# Lab notebook: a three-helix minibinder on a DUF6509 family protein

## The starting design

The target was a DUF6509 family protein from Paenibacillus yanchengensis, possibly one domain of a longer chain. The binder was an 83-residue minibinder made of three helices. Nothing here was tested at the bench: the structures were computed, and every effect on binding is a model's prediction.

Target sequence: MFKIERSQIVKQHDPYKIIIGDRYECLLELSVEEDDDLYDEKGVMLRVIFAVEPEKSFIAKYEFLTASDNKFIALEMVEEEEAVVLDYCQQNCQ

Starting binder sequence: GLSLPEIPRLIFQIIKEALKPIVKKIVEATMKKEKEEAEEEEARSRRNRALASLSPEERLKRAEEWMEQNLWEMMQPILKALQ

Here is the predicted structure of the unmutated complex.
Amino acid sequence: MFKIERSQIVKQHDPYKIIIGDRYECLLELSVEEDDDLYDEKGVMLRVIFAVEPEKSFIAKYEFLTASDNKFIALEMVEEEEAVVLDYCQQNCQ
Amino acid sequence: GLSLPEIPRLIFQIIKEALKPIVKKIVEATMKKEKEEAEEEEARSRRNRALASLSPEERLKRAEEWMEQNLWEMMQPILKALQ
Repeated sequence: MFKIERSQIVKQHDPYKIIIGDRYECLLELSVEEDDDLYDEKGVMLRVIFAVEPEKSFIAKYEFLTASDNKFIALEMVEEEEAVVLDYCQQNCQ
Repeated sequence: GLSLPEIPRLIFQIIKEALKPIVKKIVEATMKKEKEEAEEEEARSRRNRALASLSPEERLKRAEEWMEQNLWEMMQPILKALQ
């Protein structure tokens, strides 16, 4: 189970209104235990595209990245982690 | 539509609808392969097994959301050139 240390959140610009609602790119800096498959000595980031629609909000896409060189880490969030990230994005994307 | 700004939205929707049956077939094939390899997957990572525990409906919904976001991102350079 990781913890979110810091975040950078940028609202995506959609002038043609192709996407319903709003979308935010959330770059989350993670603290990961050394015994977790996600662990990387130089750090791990989670890139989340968070969608806010009139009736719901949800994670549209996510990817784990090495912090040093942005290499994709082919691992999934577990259910508890998805809930934490969803709650974090709901509180911080405005 | 009546205006130039609405054309990109229409094109996006047409492409998205055309891709949906392809995404569905990929999800179905991937889930079948994952079931056949489930015992091997346990030895590699519990995180990859978390995805296999989702219902087919949840897997498809997640895949469609991912596809929509990627398609939107791919279109951005073209749309910027139109402005």

In the modelled complex, helix 1 of the binder lay along a target loop, with P8 against target Y16, R9 against K17 and I18, and F12 against I18 and I19. At the start of helix 2, binder R46 and R47 faced acidic target residues: both paired with D36, and R47 also paired with E81 and packed among L38, L75 and E76. Binder L51 sat on target E76.

Helix 3 carried the most contacts. Binder W72 nestled among target Q12, H13, D14, I18 and I19, and hydrogen-bonded to D14. Around it, E68 paired with target R23, Q69 hydrogen-bonded to Q12 and R23, N70 hydrogen-bonded to K61, and E73 paired with R47 and K61. This design was the first template.

## Mutant R9->Q

In the presence of R9->Q, on helix 1, modelled binding to the target appeared essentially unaffected, and the template stayed as it was. The arginine had hydrogen-bonded to the backbone of target K17 and packed on K17 and I18. The glutamine hydrogen-bonded to the backbone of Y16 instead and still packed on I18. Both side chains are polar and can hydrogen-bond, which probably explains the small difference.

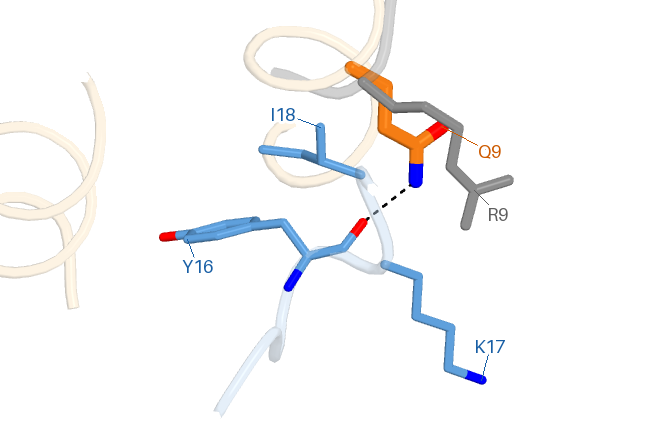
Close-up of R9->Q beside target residues Y16, K17 and I18, with the old side chain in gray, the new one in orange and the target's residues in blue. Throughout, dashed lines are the polar contacts of just the one model drawn; the discussion ignores those that don't recur across predictions.

## Mutant R46->E

Given R46->E, at the start of helix 2, the variant was expected to surpass the template in binding the target, and it became the new template. The arginine had paired with target D36; the glutamate made no steady contact with the target. Elsewhere, binder N70 gained packing on target K61, A50 lost its packing on V78, and binder K61 no longer sat close to the like-charged K56. The contacts do not clearly explain the gain, since a favorable charge pair was given up. Binder R47, next door, still answered D36.

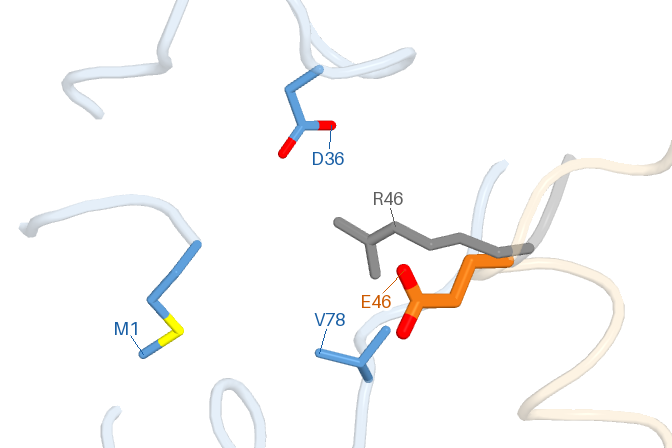
Close-up of R46->E with target residues M1, D36 and V78.

## Mutant W66->S

The takeaway for W66->S, on helix 3, was that predicted binding held steady, so the template did not change. The tryptophan had packed on target K61. The serine gave up that packing, while its backbone hydrogen-bonded with the backbone of target A60. The large aromatic ring was apparently contributing little here that a small residue could not replace.

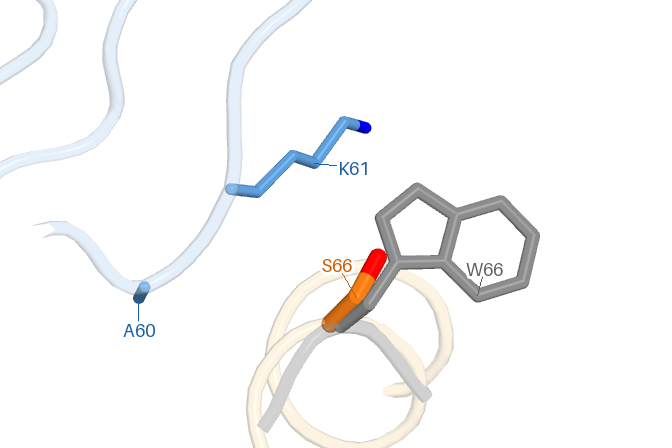
Close-up of W66->S with target residues A60 and K61.

## Mutant E68->Y

In the presence of E68->Y, on helix 3, predicted binding to the target appeared diminished, and the mutation was not kept. The glutamate had packed on target I19 and formed a salt bridge with R23. The tyrosine held neither contact steadily. Binder R9 picked up packing on target K17, but N70 lost its packing on K61. A likely reason for the decline is that the tyrosine, having no charge to offer R23, also failed to settle against I19.

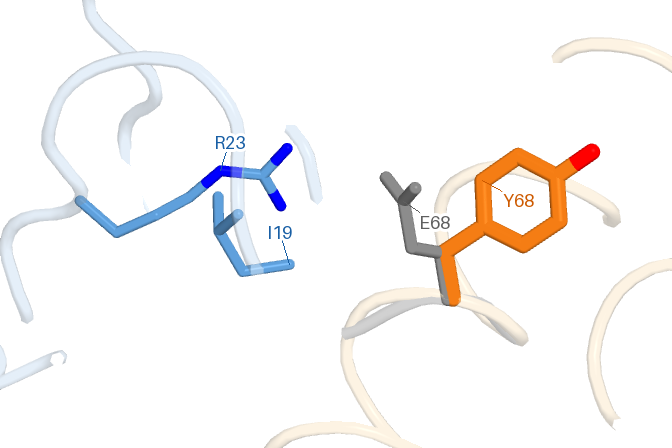
Close-up of E68->Y with target residues I19 and R23.

## Mutant R47->Q, N70->D, E73->S

Given R47->Q on helix 2 with N70->D and E73->S on helix 3, the variant was expected to fall far short of the template in binding the target, and the template stood. In the template, R47 paired with target D36 and E81, packed on L38 and L75, and hydrogen-bonded to the backbone of E76. N70 hydrogen-bonded to K61, and E73 paired with R47 and K61. The model could not place the mutant reliably, so its new contacts cannot be read. The set removed charges that had matched the target's at two positions, a plausible cause, but the three mutations cannot be judged separately.

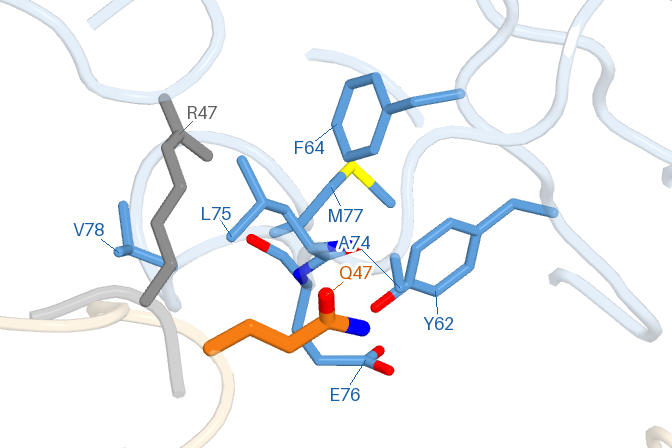
Close-up of R47->Q, with the variant laid onto the earlier design's pose, and target residues Y62, F64, A74, L75, E76, M77 and V78.

## Mutant L51->N, Q69->Y, W72->L

The takeaway for L51->N on helix 2 with Q69->Y and W72->L on helix 3 was that predicted binding deteriorated badly, and none of the three was carried forward. In the template, L51 packed on target E76, while Q69 hydrogen-bonded to Q12 and R23 and packed on I49 and K61. W72 filled the space among Q12, H13, D14, I18 and I19, and hydrogen-bonded to D14. Again the mutant had no trustworthy placement. Leucine is smaller than tryptophan and cannot replace its side-chain hydrogen bond, so W72->L may have hurt, though the blame could be shared.

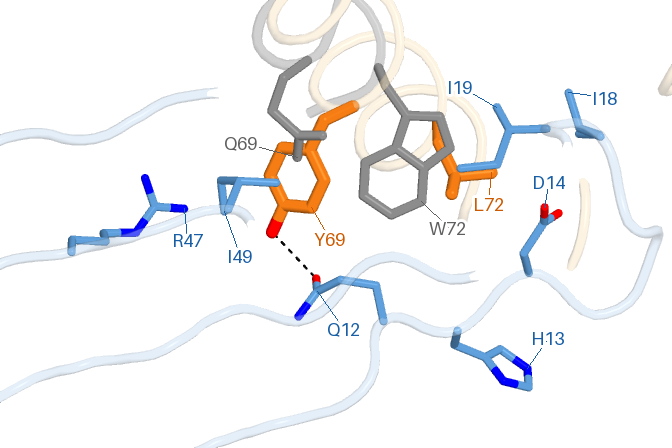
Close-up of W72->L and Q69->Y with target residues Q12, H13, D14, I18, I19, R47 and I49.

## Mutant T30->R, E41->G, L51->W

In the presence of T30->R on helix 1, E41->G in a loop and L51->W on helix 2, predicted binding to the target appeared greatly enhanced, and all three mutations entered the template. T30 had touched nothing on the target; R30 formed a salt bridge with target E76. Position 41 made no steady contact before or after. W51 only grazed E76, where L51 had packed. Nearby, binder R49 packed on E76, and A50 packed on E79 and formed a backbone hydrogen bond with M77. The new opposite-charge pair at E76 probably helped, but the set does not isolate it.

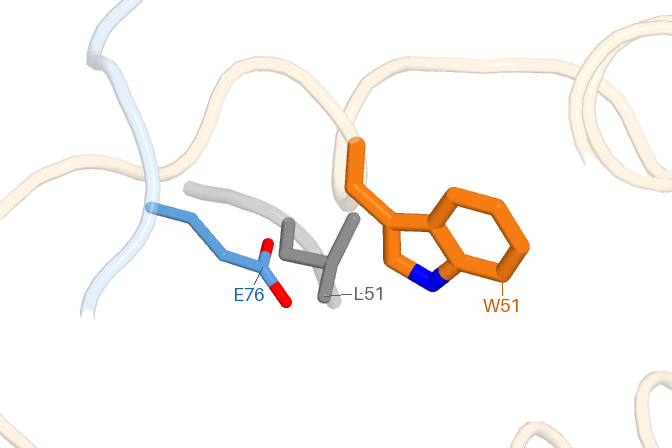
Close-up of L51->W with target residue E76.

## Mutant P8->V, E65->R, N70->S

Given P8->V on helix 1 with E65->R and N70->S on helix 3, the variant was expected to surpass the template in binding the target, and it took over that role. V8 kept the packing on target Y16 and added I18. R65 still packed on F58, though it sat near the like-charged K56. S70 kept the hydrogen bond to K61 but lost the packing there. Binder P5 gained contact with Y16, while R49 and A50 lost their newer contacts with E76, M77 and E79. Extra nonpolar contact along helix 1 may have contributed; the share of each mutation is unknown.

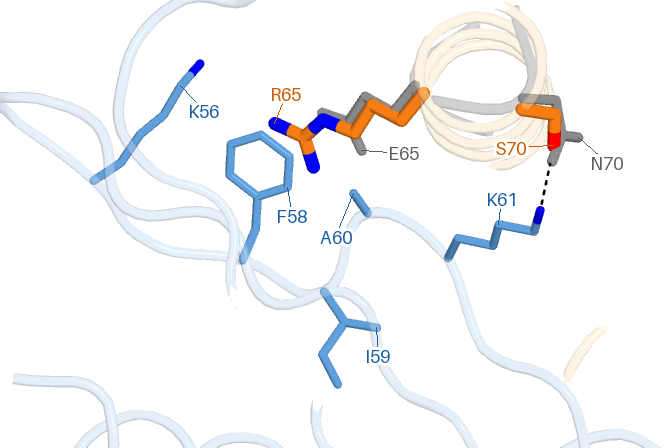
Close-up of E65->R and N70->S with target residues K56, F58, I59, A60 and K61.

## Mutant S45->I, R47->T, Q69->E

The takeaway for S45->I in a loop, R47->T on helix 2 and Q69->E on helix 3 was that predicted binding deteriorated sharply, so the template was retained. I45 made no steady contact, where S45 had lightly touched target D37 and L75. T47 merely brushed D37, losing the salt bridges with D36 and E81 and the packing on L38, L75 and V78. Binder R49 moved into part of that role, pairing with D36 and E81. E69 gained a salt bridge with R23 but gave up the hydrogen bonds to Q12 and R23. Threonine is short and uncharged, so it could not replace arginine's reach and charge, a probable contributor within this mixed set.

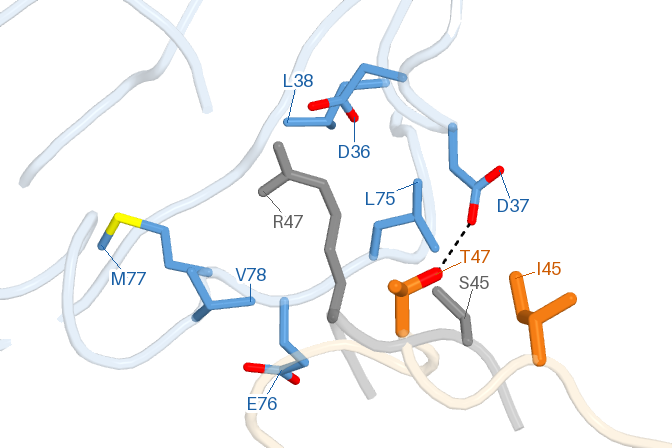
Close-up of R47->T and S45->I with target residues D36, D37, L38, L75, E76, M77 and V78.

## Mutant Q83->H

In the presence of Q83->H, at the binder's C-terminal end, modelled binding to the target appeared about unchanged, and the template kept its glutamine. Q83 had packed on target Y16; H83 hydrogen-bonded to it. One modest polar contact seems to have replaced another.

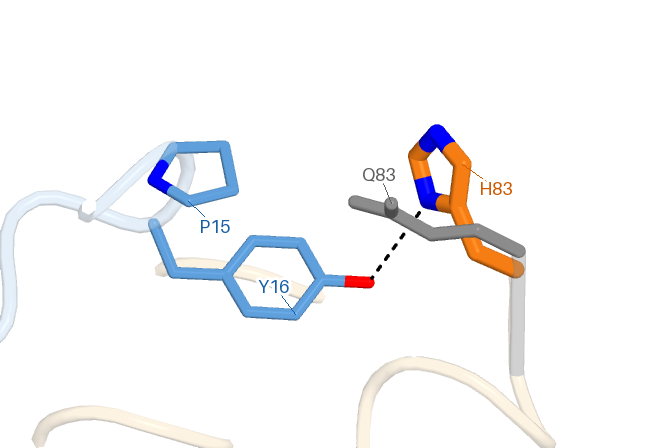
Close-up of Q83->H with target residues P15 and Y16.

## Mutant V8->P, I14->T, W66->R

Given V8->P and I14->T on helix 1 with W66->R on helix 3, the variant was expected to roughly equal the template in binding the target, and the template was left alone. P8 kept Y16 but lost I18. Position 14 had no steady target contact with either residue. R66 kept the backbone hydrogen bond with A60 and lost the packing on K61, where its positive charge would find no partner. Binder L4 and P5 lost contact with Y16, while E73 gained a hydrogen bond to Q12. Small losses and gains may have offset one another.

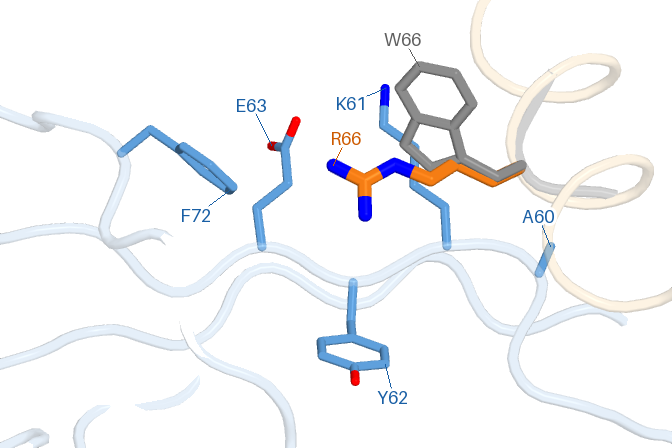
Close-up of W66->R with target residues A60, K61, Y62, E63 and F72.

## Mutant L4->D

The takeaway for L4->D, near the start of helix 1, was that predicted binding held about steady, and the template did not change. L4 had packed on target Y16, and D4 made no steady contact. The leucine's nonpolar contact was apparently dispensable, perhaps because other binder residues also covered Y16.

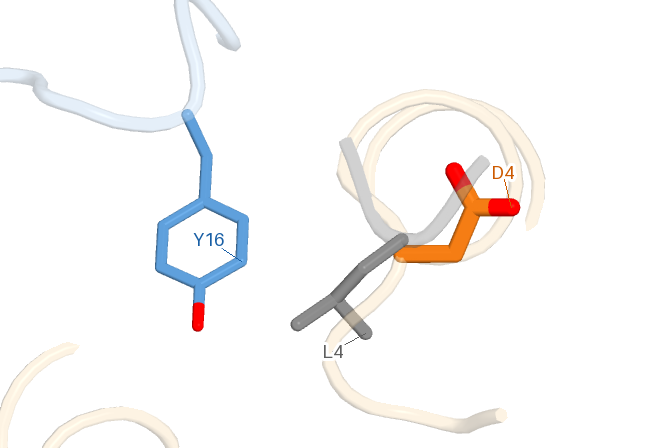
Close-up of L4->D with target residue Y16.

## Mutant P5->L, F12->T, S45->T

In the presence of P5->L and F12->T on helix 1 and S45->T in a loop, predicted binding to the target appeared diminished, and the set was dropped. L5 still packed on target Y16, and T45 still brushed D37. T12 kept I18 but lost I19, and binder E68 lost its salt bridge with R23. Replacing a large aromatic residue with a small polar one beside two isoleucines is the likeliest cause, though F12->T was not tried alone.

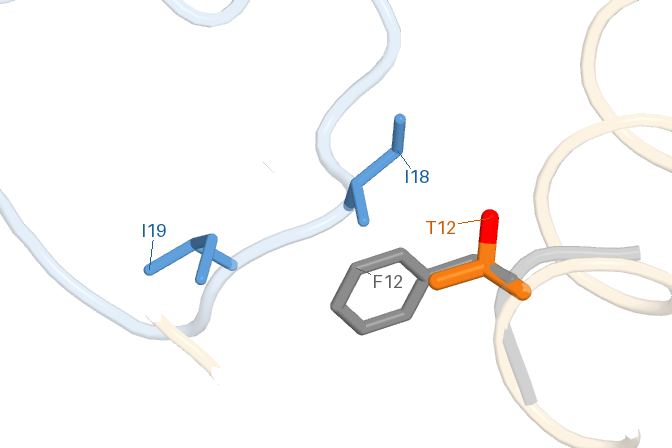
Close-up of F12->T with target residues I18 and I19.

## Mutant L4->F, E68->M, L79->V

Given L4->F on helix 1 with E68->M and L79->V on helix 3, the variant was expected to come out about level with the template in binding the target, which therefore stayed in place. F4 and V79 both still packed on target Y16. M68 lost the salt bridge with R23 and kept only a light touch on I19. Binder E73 gained a hydrogen bond to Q12, while R9, F12 and R47 each lost some packing. The contacts do not show why the lost charge pair cost so little here.

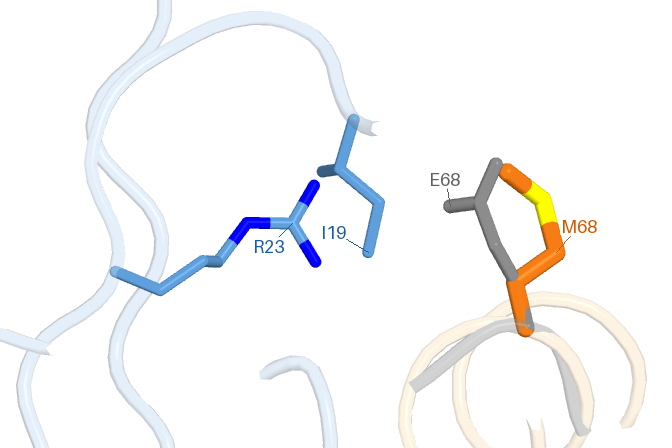
Close-up of E68->M with target residues I19 and R23.

## Mutant R9->I, E73->F, L79->I

The takeaway for R9->I on helix 1 with E73->F and L79->I on helix 3 was that predicted binding deteriorated, and the template was kept. I9 still packed on target I18 but lost the hydrogen bond to the backbone of Y16. F73 packed on Q12 and I49, giving up salt bridges with R47 and K61. I79 still packed on Y16. Trading a negative charge for a nonpolar ring beside two positive residues probably hurt, although the loss at R9 may have added to it.

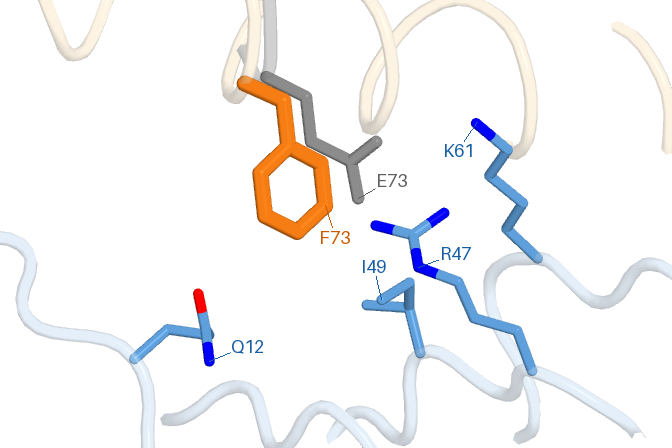
Close-up of E73->F with target residues Q12, R47, I49 and K61.

## Mutant R59->Q, R62->H, W66->S

In the presence of R59->Q, R62->H and W66->S, all on helix 3, predicted binding to the target appeared enhanced, and the three mutations joined the template. Position 59 made no steady contact before or after. H62 lost the salt bridge with target E82, only grazing A60 and E82. S66 kept both the backbone hydrogen bond with A60 and the packing on K61. Binder R30 added packing on E76, and R65 added packing on A60. These small gains may have helped, but the contacts do not settle which mutation mattered.

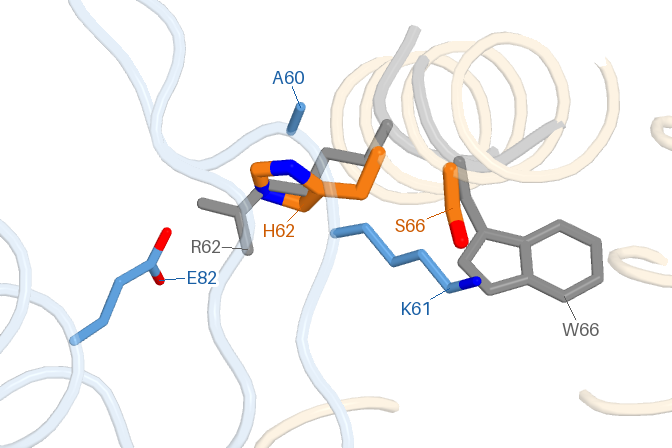
Close-up of W66->S and R62->H with target residues A60, K61 and E82.

## The final design

This last template was the best design overall, predicted to bind far better than the start. It carried P8->V, T30->R, E41->G, R46->E, L51->W, R59->Q, R62->H, E65->R, W66->S and N70->S.

Final binder sequence: GLSLPEIVRLIFQIIKEALKPIVKKIVEARMKKEKEEAEEGEARSERNRAWASLSPEEQLKHAERSMEQSLWEMMQPILKALQ

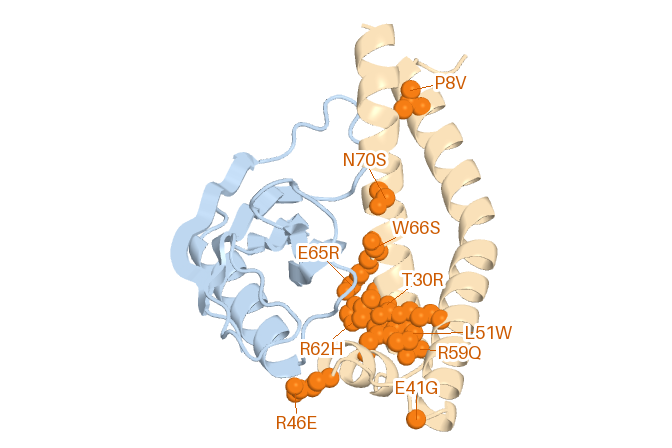
The whole final complex, with the target in pale blue, the binder in pale orange and the side chains that differ from the start as orange spheres.

## What this target wants from a binder

The predictions favor a long, positively charged side chain at binder position 47, reaching target D36 and E81 while packing around L38 and L75. Both sets that replaced R47 fared far worse, though always alongside other mutations. R30, facing target E76, arrived in a strongly favored set. Positive charge was not needed everywhere: R46->E alone was favored.

On helix 3, the predictions favor keeping W72 in its pocket of mixed character and E73 beside target R47 and K61; every set that changed either did worse. Q69, with its hydrogen bonds to Q12 and R23, also looks worth keeping, on similarly shared evidence. At position 68, glutamate suits R23 and tyrosine alone was unfavorable, yet methionine was tolerated within a set.

On helix 1, a large nonpolar residue such as F12 suits target I18 and I19, and a polar side chain suits position 9. Positions 4, 66 and 83 look forgiving, so they offer room for other needs. The main things to avoid are uncharged replacements for R47 or E73 and a shrunken side chain at W72 or F12, with the caution that none of these was tested in isolation.